User: How can a nanobody grip a mostly helical surface where acidic side chains lie beside an arginine and exposed hydrophobic groups? Burying a charge costs energy unless it finds a partner, while the nonpolar patches need close cover. The target is a MafI family immunity protein from an Actinomycetota bacterium.

Target sequence: MDRVDLEGRLMTFGASVADRLTDDQRSWFAEFIAAGEYGIALEMLADWLSEADAPVFPAERTEAAALSKSMGNEERVVGPLNLCPDHPG

Starting nanobody: DVQLVESGGGLVQPGGSLRLSCAYSGSISSIRYLDWYRQAPGKERELVAGIYIGKTPSADSTNYADSVKGRFTISRDSAKNTVYLQMNSLKPEDTAVYYCNARKFSGPKAYDYWGQGTQVTVSS

Computed backbone of the complex, before any changes:
């Protein structure tokens, strides 16, 4: 996956979970992406969702796993998400 | 401001077992990950096993490198502030310096702390 595709998918993912983040967390995620720090962006996003017990859709789990695998940090992204409840809807 | 001290390394025959310990201290309340890494001579440091800390001890999320699944077990004892790596069915390719890592998050910042490492040698 090239860098442009990765960045676009990360921005889309961040937008899809934005309703489960604080204003500060949304801003910090955007700053990481703008700085080209894609791995840490997704790692911290996953941790924020886990800390909030935020529900996560199956498609979101699949996308996060695919993105993190392509960046080589799957274990640090999937770990937190495993502790998130499934989204009821 | 997190200190990590590994112990339990040594020389062992192929097929043998070792248990590594990592005692952590200092500003530990915000630790999110407790991991074991290893580095063999001439190779890059690699994740071996990790714990993402759950809200209760039974709720931890654990993960393993493919090369150690089924042979190694990571665990923690929160009363002793210690993380363990039980290594069974050891192979010569497991020979490496094993490092304990703790990762904390604070706002938009990530902090990693490392121990000194402990040598594991699987000879023969």
């Amino acid at each position: 996956m090239d860098r442009v595709d990765l960045e676009g998918r990360l921005m889309t993912f961040g937008a899809s979970v934005a309703d489960r983040l604080t204003d500060d967390q949304r801003s910090w995620f955007a700053e990481f992406i703008a700085a080209g720090e894609y791995g840490i962006a997704l790692e911290m996003l996953a941790d924020w969702l886990s800390e909030a017990d935020a529900p996560v859709f199956p498609a979101e789990r699949t996308e996060a796993a695919a993105l993190s695998k392509s960046m080589g940090n799957e274990e640090r992204v999937v770990g937190p998400l495993n502790l998130c409840p499934d989204h009821p809807g | 401001d997190v200190q990590l001290v590994e112990s339990g390394g040594g020389l062992v025959q192929p097929g043998g077992s070792l248990r590594l310990s990592c005692a952590y201290s200092g500003s530990i309340s915000s630790i999110r990950y407790l991991d074991w890494y290893r580095q063999a001579p001439g190779k890059e440091r690699e994740l071996v096993a990790g714990i993402y800390i759950g809200k209760t001890p039974s709720a931890d999320s654990t993960n393993y490198a493919d090369s150690v699944k089924g042979r190694f077990t990571i665990s923690r004892d929160s009363a002793k502030n210690t993380v363990y790596l039980q290594m069974n069915s050891l192979k010569p390719e497991d020979t490496a310096v094993y490092y304990c890592n703790a990762r904390k998050f604070s706002g938009p910042k990530a902090y990693d702390y490392w121990g000194q490492g402990t040598q594991v040698t699987v000879s023969s």

Expert: Everything said here about binding, structures and outcomes alike, is computed rather than measured. Numbering runs sequentially along each chain, without an antibody scheme.

In the starting model, binder Tyr33, Asp35, Asn101, Arg103 and Asp112 surround target Arg76. Binder Arg32, Tyr52 and Phe105 meet target Asp47, while framework Leu47 and Asn63 rest on target Glu75. Each variant is built on the template, the best design so far, and compared with it.

User: What happens with Y52M, F105R, G107W and P108K?

Expert: Predicted affinity decreases sharply. In the template, CDR2 Tyr52 hydrogen-bonds to target Asp47 and Ser50 and lies against Gly79, Pro80 and Leu83. In CDR3, Phe105 covers target Met44 and Pro108 meets target Trp28. Methionine lacks the hydroxyl, and the new charges may suit those nonpolar partners poorly. The variant has no reliable placement, so its contacts are unknown.

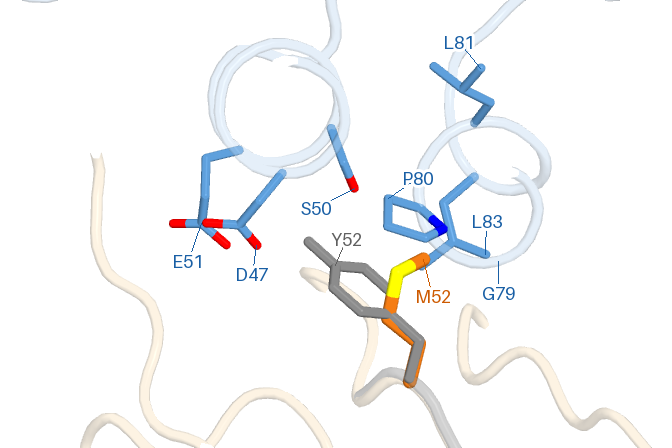
Y52M near target Asp47, Ser50 and Pro80, with the old side chain gray, the new one orange and target residues blue. In every panel, a dashed line is a polar contact in that particular model; only those that persist from model to model count as bonds in the text.

User: And Y33N, D35F and Y52W?

Expert: This is a far poorer predicted binder. In CDR1, Tyr33 normally packs against target Arg76 and Pro80, and binder Asp35 forms a salt bridge with that arginine. No trustworthy complex emerges, but asparagine offers less packing surface, phenylalanine cannot pair with a charge, and tryptophan may be too large for position 52.

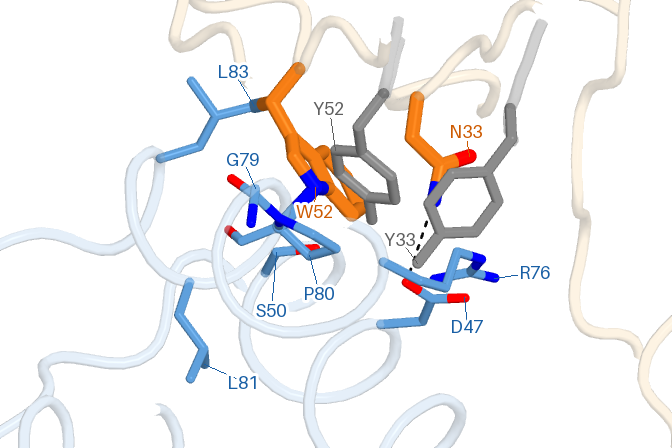
Y52W and Y33N with target Asp47, Arg76 and Pro80.

User: What about Y33R, K55R and R103G?

Expert: They are predicted to impair binding severely. Glycine cannot keep binder Arg103's salt bridge to target Glu43, and binder Arg33 would put a positive charge beside target Arg76. Binder Lys55 only grazes the target to begin with. With the new arrangement unresolved, these reasons are inferences.

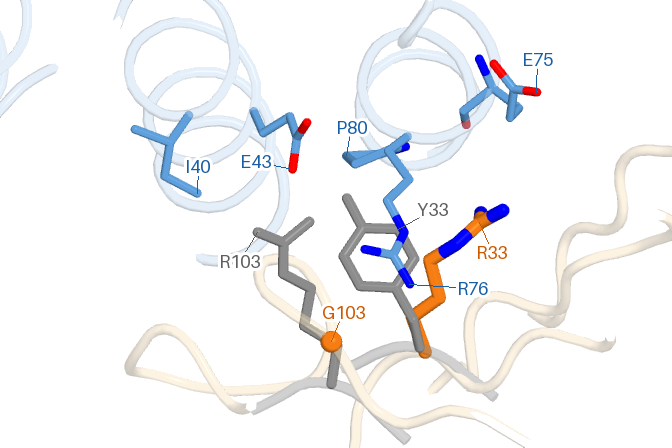
Y33R and R103G with target Glu43, Arg76 and Pro80.

User: How do Y52F, S58Y, R103K and K109G fare?

Expert: The variant is far inferior by the score, and its position on the target is uncertain. Binder Phe52 keeps the ring but lacks the hydroxyl for target Asp47 and Ser50, while the shorter Lys103 of the binder may reach target Glu43 less well. Binder Ser58 and Lys109 have little or no contact, though replacing them could alter their loops.

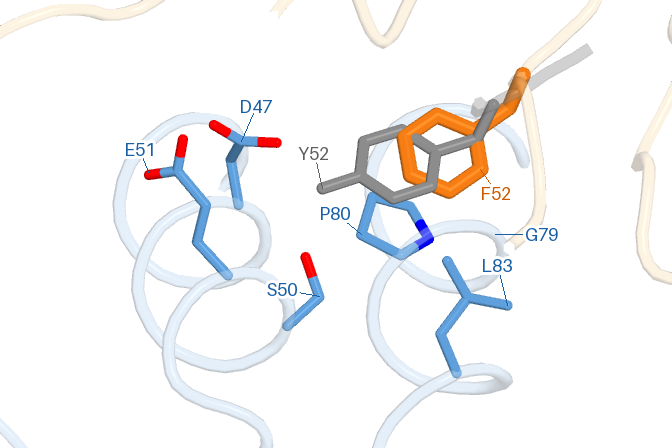
Y52F with target Asp47, Ser50 and Pro80.

User: What do Y52I, G54V, N101D and P108G do?

Expert: They are expected to reduce affinity greatly. Binder Asn101 hydrogen-bonds to target Arg76, so aspartate there looks chemically reasonable. However, the binder also gives up the Tyr52 ring and the proline against target Trp28. No dependable model shows whether a new salt bridge forms.

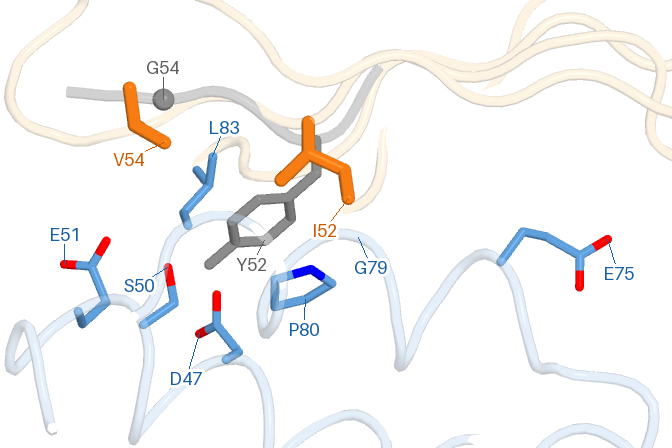
Y52I and G54V with target Asp47, Ser50 and Leu83.

User: Suppose the mutations all lie in CDR2: Y52N, I53W and K55E?

Expert: Predicted affinity decreases steeply, with no settled binding mode. Asparagine can form hydrogen bonds but probably lacks tyrosine's reach. Binder Ile53 only brushes target Leu83, and binder Lys55 lies near target Glu51 and Asp53, where a glutamate could be repelled.

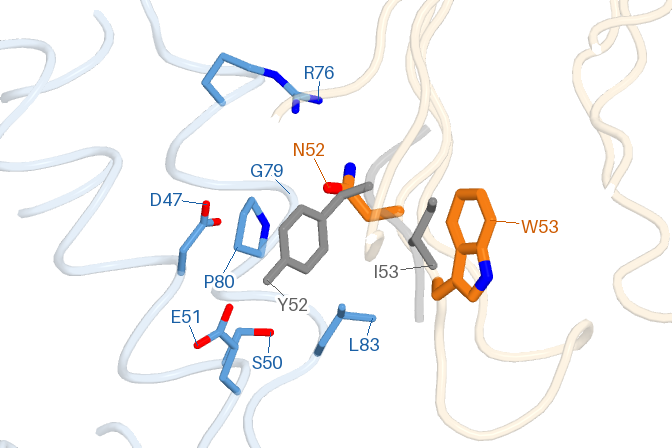
Y52N and I53W with target Asp47, Ser50 and Leu83.

User: What follows from Y33E, D35R, K55R and F105W?

Expert: A much poorer predicted binder results, with no credible docking. D35R reverses a charge that pairs with target Arg76, and an acid at binder position 33 apparently does not make up for the set. Tryptophan might also crowd the spot where binder Phe105 meets target Met44 and Asp47.

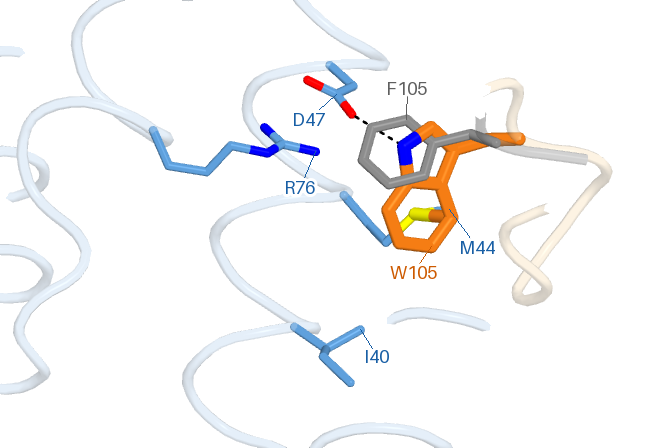
F105W with target Ile40, Met44 and Asp47.

User: How about Y52V, A59M and G107V?

Expert: These are predicted to impair binding heavily. Binder Ala59 sits at the edge of target Leu83, and binder Gly107 skims target Trp28 and Met44. Larger nonpolar groups could add contact there, but the model is too uncertain to show any. Valine at 52 lacks both ring and hydroxyl, a plausible cost.

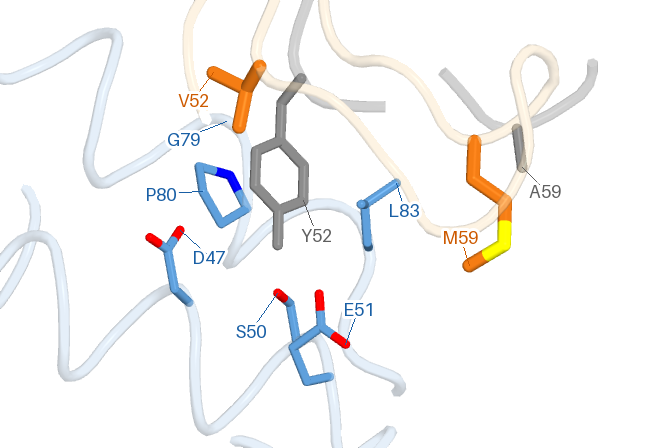
Y52V and A59M with target Ser50, Pro80 and Leu83.

User: And G54S, P108S, A110Q and D112S?

Expert: By the score, this variant is far inferior, even with binder Tyr52 intact. Polar groups replace binder Pro108 and Ala110, which touch target Trp28 and Ile40, and binder Asp112 can no longer pair with target Arg76. The complex is poorly defined, and any of these changes could contribute.

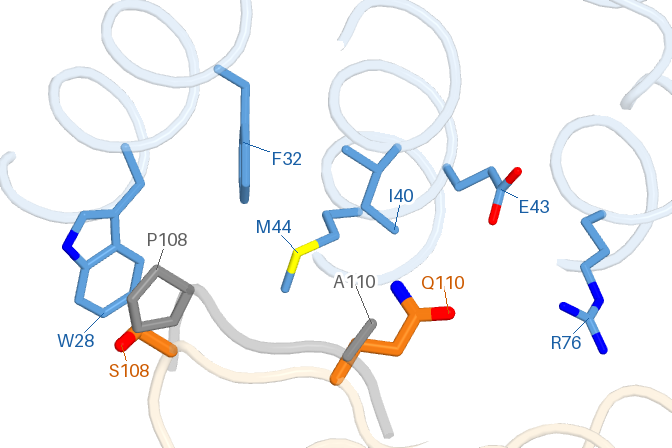
P108S and A110Q with target Trp28, Ile40 and Met44.

User: What is the result of Y33F, K55R, R103Y and K104P?

Expert: Predicted affinity decreases by a wide margin, and the new contacts cannot be read. The binder loses the Tyr33 hydroxyl, the likely donor to target Arg76's backbone, and the Arg103 charge that pairs with target Glu43. Binder Lys104 has no stable contact, but proline restricts the backbone and could reshape CDR3.

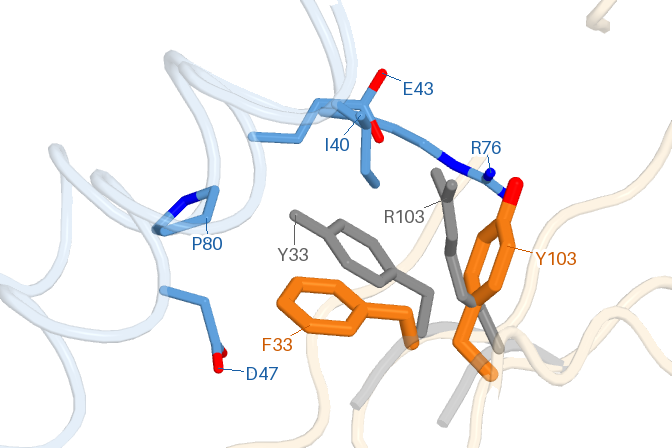
Y33F and R103Y with target Glu43, Arg76 and Pro80.

User: Where do Y52H, G107F and K109L lead?

Expert: They are expected to reduce affinity strongly. Histidine is aromatic and polar, yet may be too short to reach target Asp47 and Ser50 as binder Tyr52 does. The other mutations add bulk near target Met44, with no reliable structure to show whether it fits.

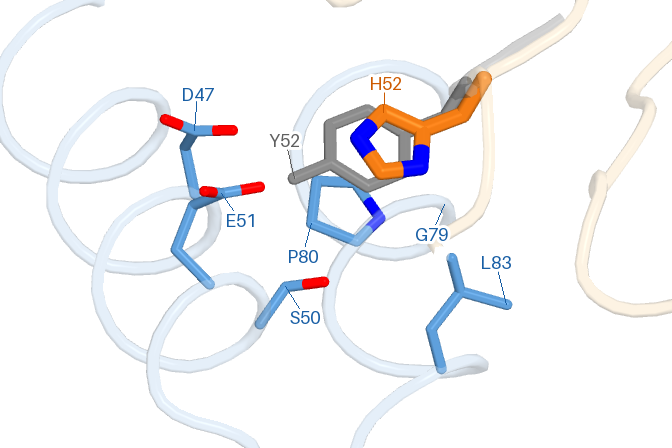
Y52H with target Asp47, Ser50 and Leu83.

User: What of D35P, Y52Q and P108I?

Expert: That makes a far poorer predicted binder, of uncertain orientation. The original residues engage target Arg76, Asp47 and Trp28 respectively, so separate parts of the interface change at once. Proline at binder position 35 removes a charge and may also disturb its strand.

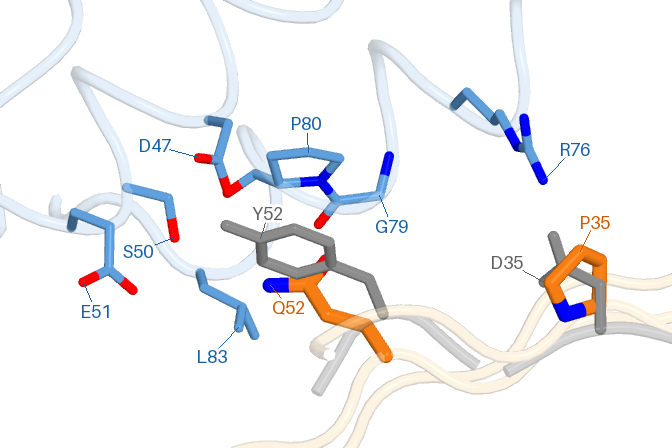
Y52Q and D35P with target Asp47, Ser50 and Arg76.

User: How does the binder respond to R32H, G54F and A59I?

Expert: Its predicted affinity decreases markedly. CDR1 Arg32 forms salt bridges with target Asp47 and Glu51, which a shorter, mostly neutral histidine is unlikely to keep. The bulkier CDR2 residues might crowd target Leu83, although no convincing complex is available to check.

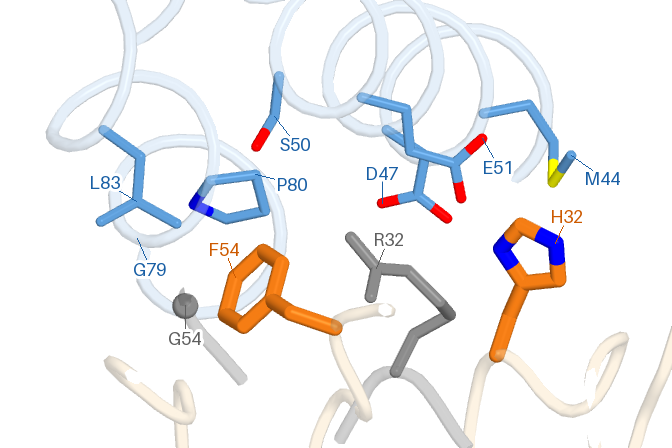
R32H and G54F with target Asp47, Glu51 and Leu83.

User: And N101T, R103T and F105Q, all in CDR3?

Expert: Together they are predicted to impair binding greatly. The template uses these positions for a hydrogen bond to target Arg76, a salt bridge to Glu43 and cover over Met44. The variant cannot be placed with confidence; the threonines may fall short of their partners, and glutamine offers no aromatic face.

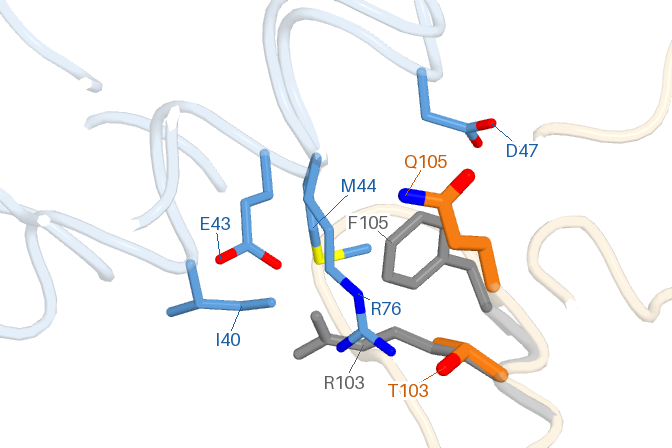
F105Q and R103T with target Glu43, Met44 and Arg76.

User: What comes of Y33N, Y52F, G54N and K55Y?

Expert: The variant is much inferior by the score. Both binder tyrosines that lie on target Pro80 change, with position 33 losing its ring and 52 its hydroxyl. That seems likelier to matter than the light contacts at binder positions 54 and 55, but the new geometry is undetermined.

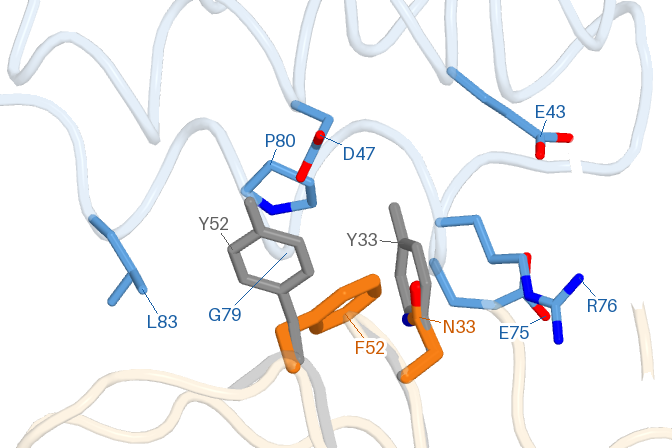
Y52F and Y33N with target Asp47, Arg76 and Pro80.

User: What about Y52L, G54V, K55H and N101D?

Expert: This set is expected to reduce affinity drastically, and no clear complex forms in the model. Leucine might cover target Pro80 and Leu83, but its side chain cannot hydrogen-bond to Asp47 or Ser50. As before, G54V and N101D accompany the loss of binder Tyr52, so their own effects are unknown. The starting design remains the template.

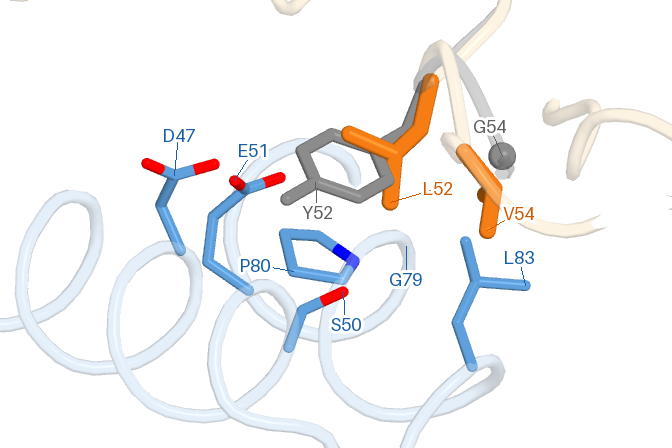
Y52L and G54V with target Asp47, Pro80 and Leu83.

User: How do Y33F, G54K, T56R and R103Y fare?

Expert: Predicted affinity increases, and this variant becomes the template. Where glycine hardly reached the target, binder Lys54 forms a salt bridge with target Asp53, hydrogen-bonds to the Ser50 backbone and lies against Glu51 and Leu83. Binder Arg56, replacing a threonine without stable contacts, also pairs with target Asp53 and bonds to the Glu51 backbone. The backbone of binder Lys55 gains a hydrogen bond to target Glu51.

Binder Tyr103 exchanges the salt bridge to target Glu43 for a hydrogen bond, and rests on target Arg76 without the former like charge. Binder Phe105 now touches Glu43 of the target too. Binder Phe33 loses a hydrogen bond but still covers target Arg76 and Pro80.

Y33F and R103Y also appear in the much poorer predicted binder carrying K55R and K104P. Either those companions are harmful or the new CDR2 charges compensate here, so no single mutation earns the credit.

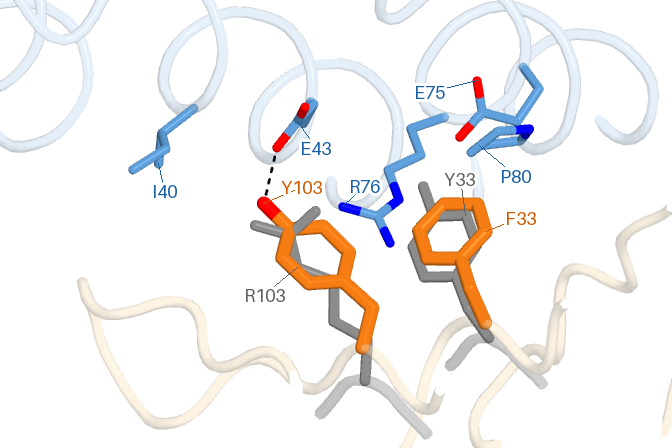
R103Y and Y33F with target Glu43, Arg76 and Pro80.

User: On that template, what do I53L, K54S and K55R do?

Expert: They are predicted to impair binding, so the template stays. Binder Ser54 merely grazes target Leu83, losing lysine's links to target Asp53 and Ser50. Binder Arg55 loses the backbone hydrogen bond to target Glu51, and binder Tyr52 slips off target Gly79. Binder position 53 has no lasting contact either way. Losing the lysine at 54 is a plausible cause, though it is not isolated.

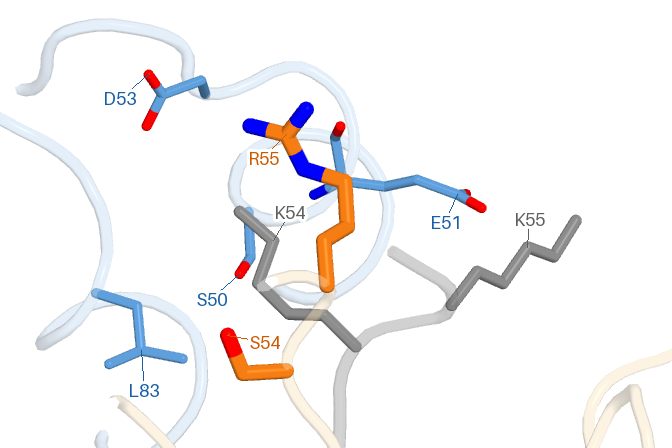
K54S and K55R with target Ser50, Glu51, Asp53 and Leu83.

User: And R32K, P57S and G107P?

Expert: This is a better predicted binder, and it becomes the template. Binder Pro107 sits against target Trp28 and Met44, where glycine only skimmed the methionine, and it may also stiffen CDR3. Binder Lys32 keeps arginine's salt bridges to target Asp47 and Glu51, while binder position 57 makes no steady contact before or after. Binder Tyr52 loses its contact with target Gly79 here too, suggesting that it is dispensable. The added nonpolar packing could explain the gain, but the mutations come together.

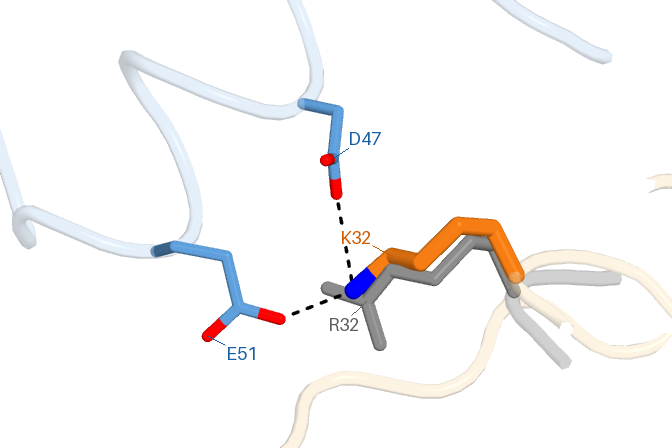
R32K with target Asp47 and Glu51.

User: Which design is best overall?

Expert: It is this template, a far better predicted binder than the start, with a confidently modelled interface. It carries R32K, Y33F, G54K, T56R, P57S, R103Y and G107P.

Final sequence: DVQLVESGGGLVQPGGSLRLSCAYSGSISSIKFLDWYRQAPGKERELVAGIYIKKRSSADSTNYADSVKGRFTISRDSAKNTVYLQMNSLKPEDTAVYYCNAYKFSPPKAYDYWGQGTQVTVSS

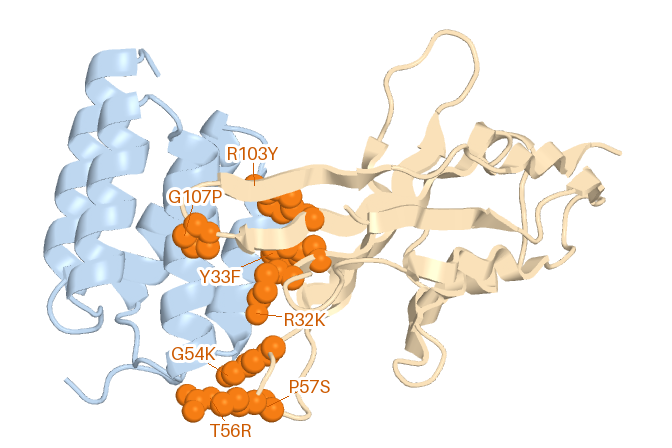
The whole final complex, with the target pale blue, the binder pale orange and side chains that differ from the start as orange spheres.

User: What does this target want from a binder?

Expert: The predictions favor positive side chains along its acidic stretch: lysine or arginine at binder position 32 for target Asp47 and Glu51, and lysine at 54 for target Asp53. Binder Arg56 is less certain, since its contacts do not persist in the final model.

Around target Arg76, they favor binder Asp35 and Asp112 for charge pairing, Asn101 for a hydrogen bond, and neutral rings at 33 and 103, with a hydroxyl at 103 for target Glu43. Nonpolar Phe105, Pro107 and Ala110 of the binder suit the patch formed by target Trp28, Ile40 and Met44.

Binder Tyr52 combines hydrogen bonds to target Asp47 and Ser50 with cover for Pro80 and Leu83. Every variant replacing it is a far poorer predicted binder, although each carries other mutations too. With that same caution, the predictions argue against stripping target Arg76 of its acidic partners, facing the target's acids with another acid, or putting polar groups over its hydrophobic patch.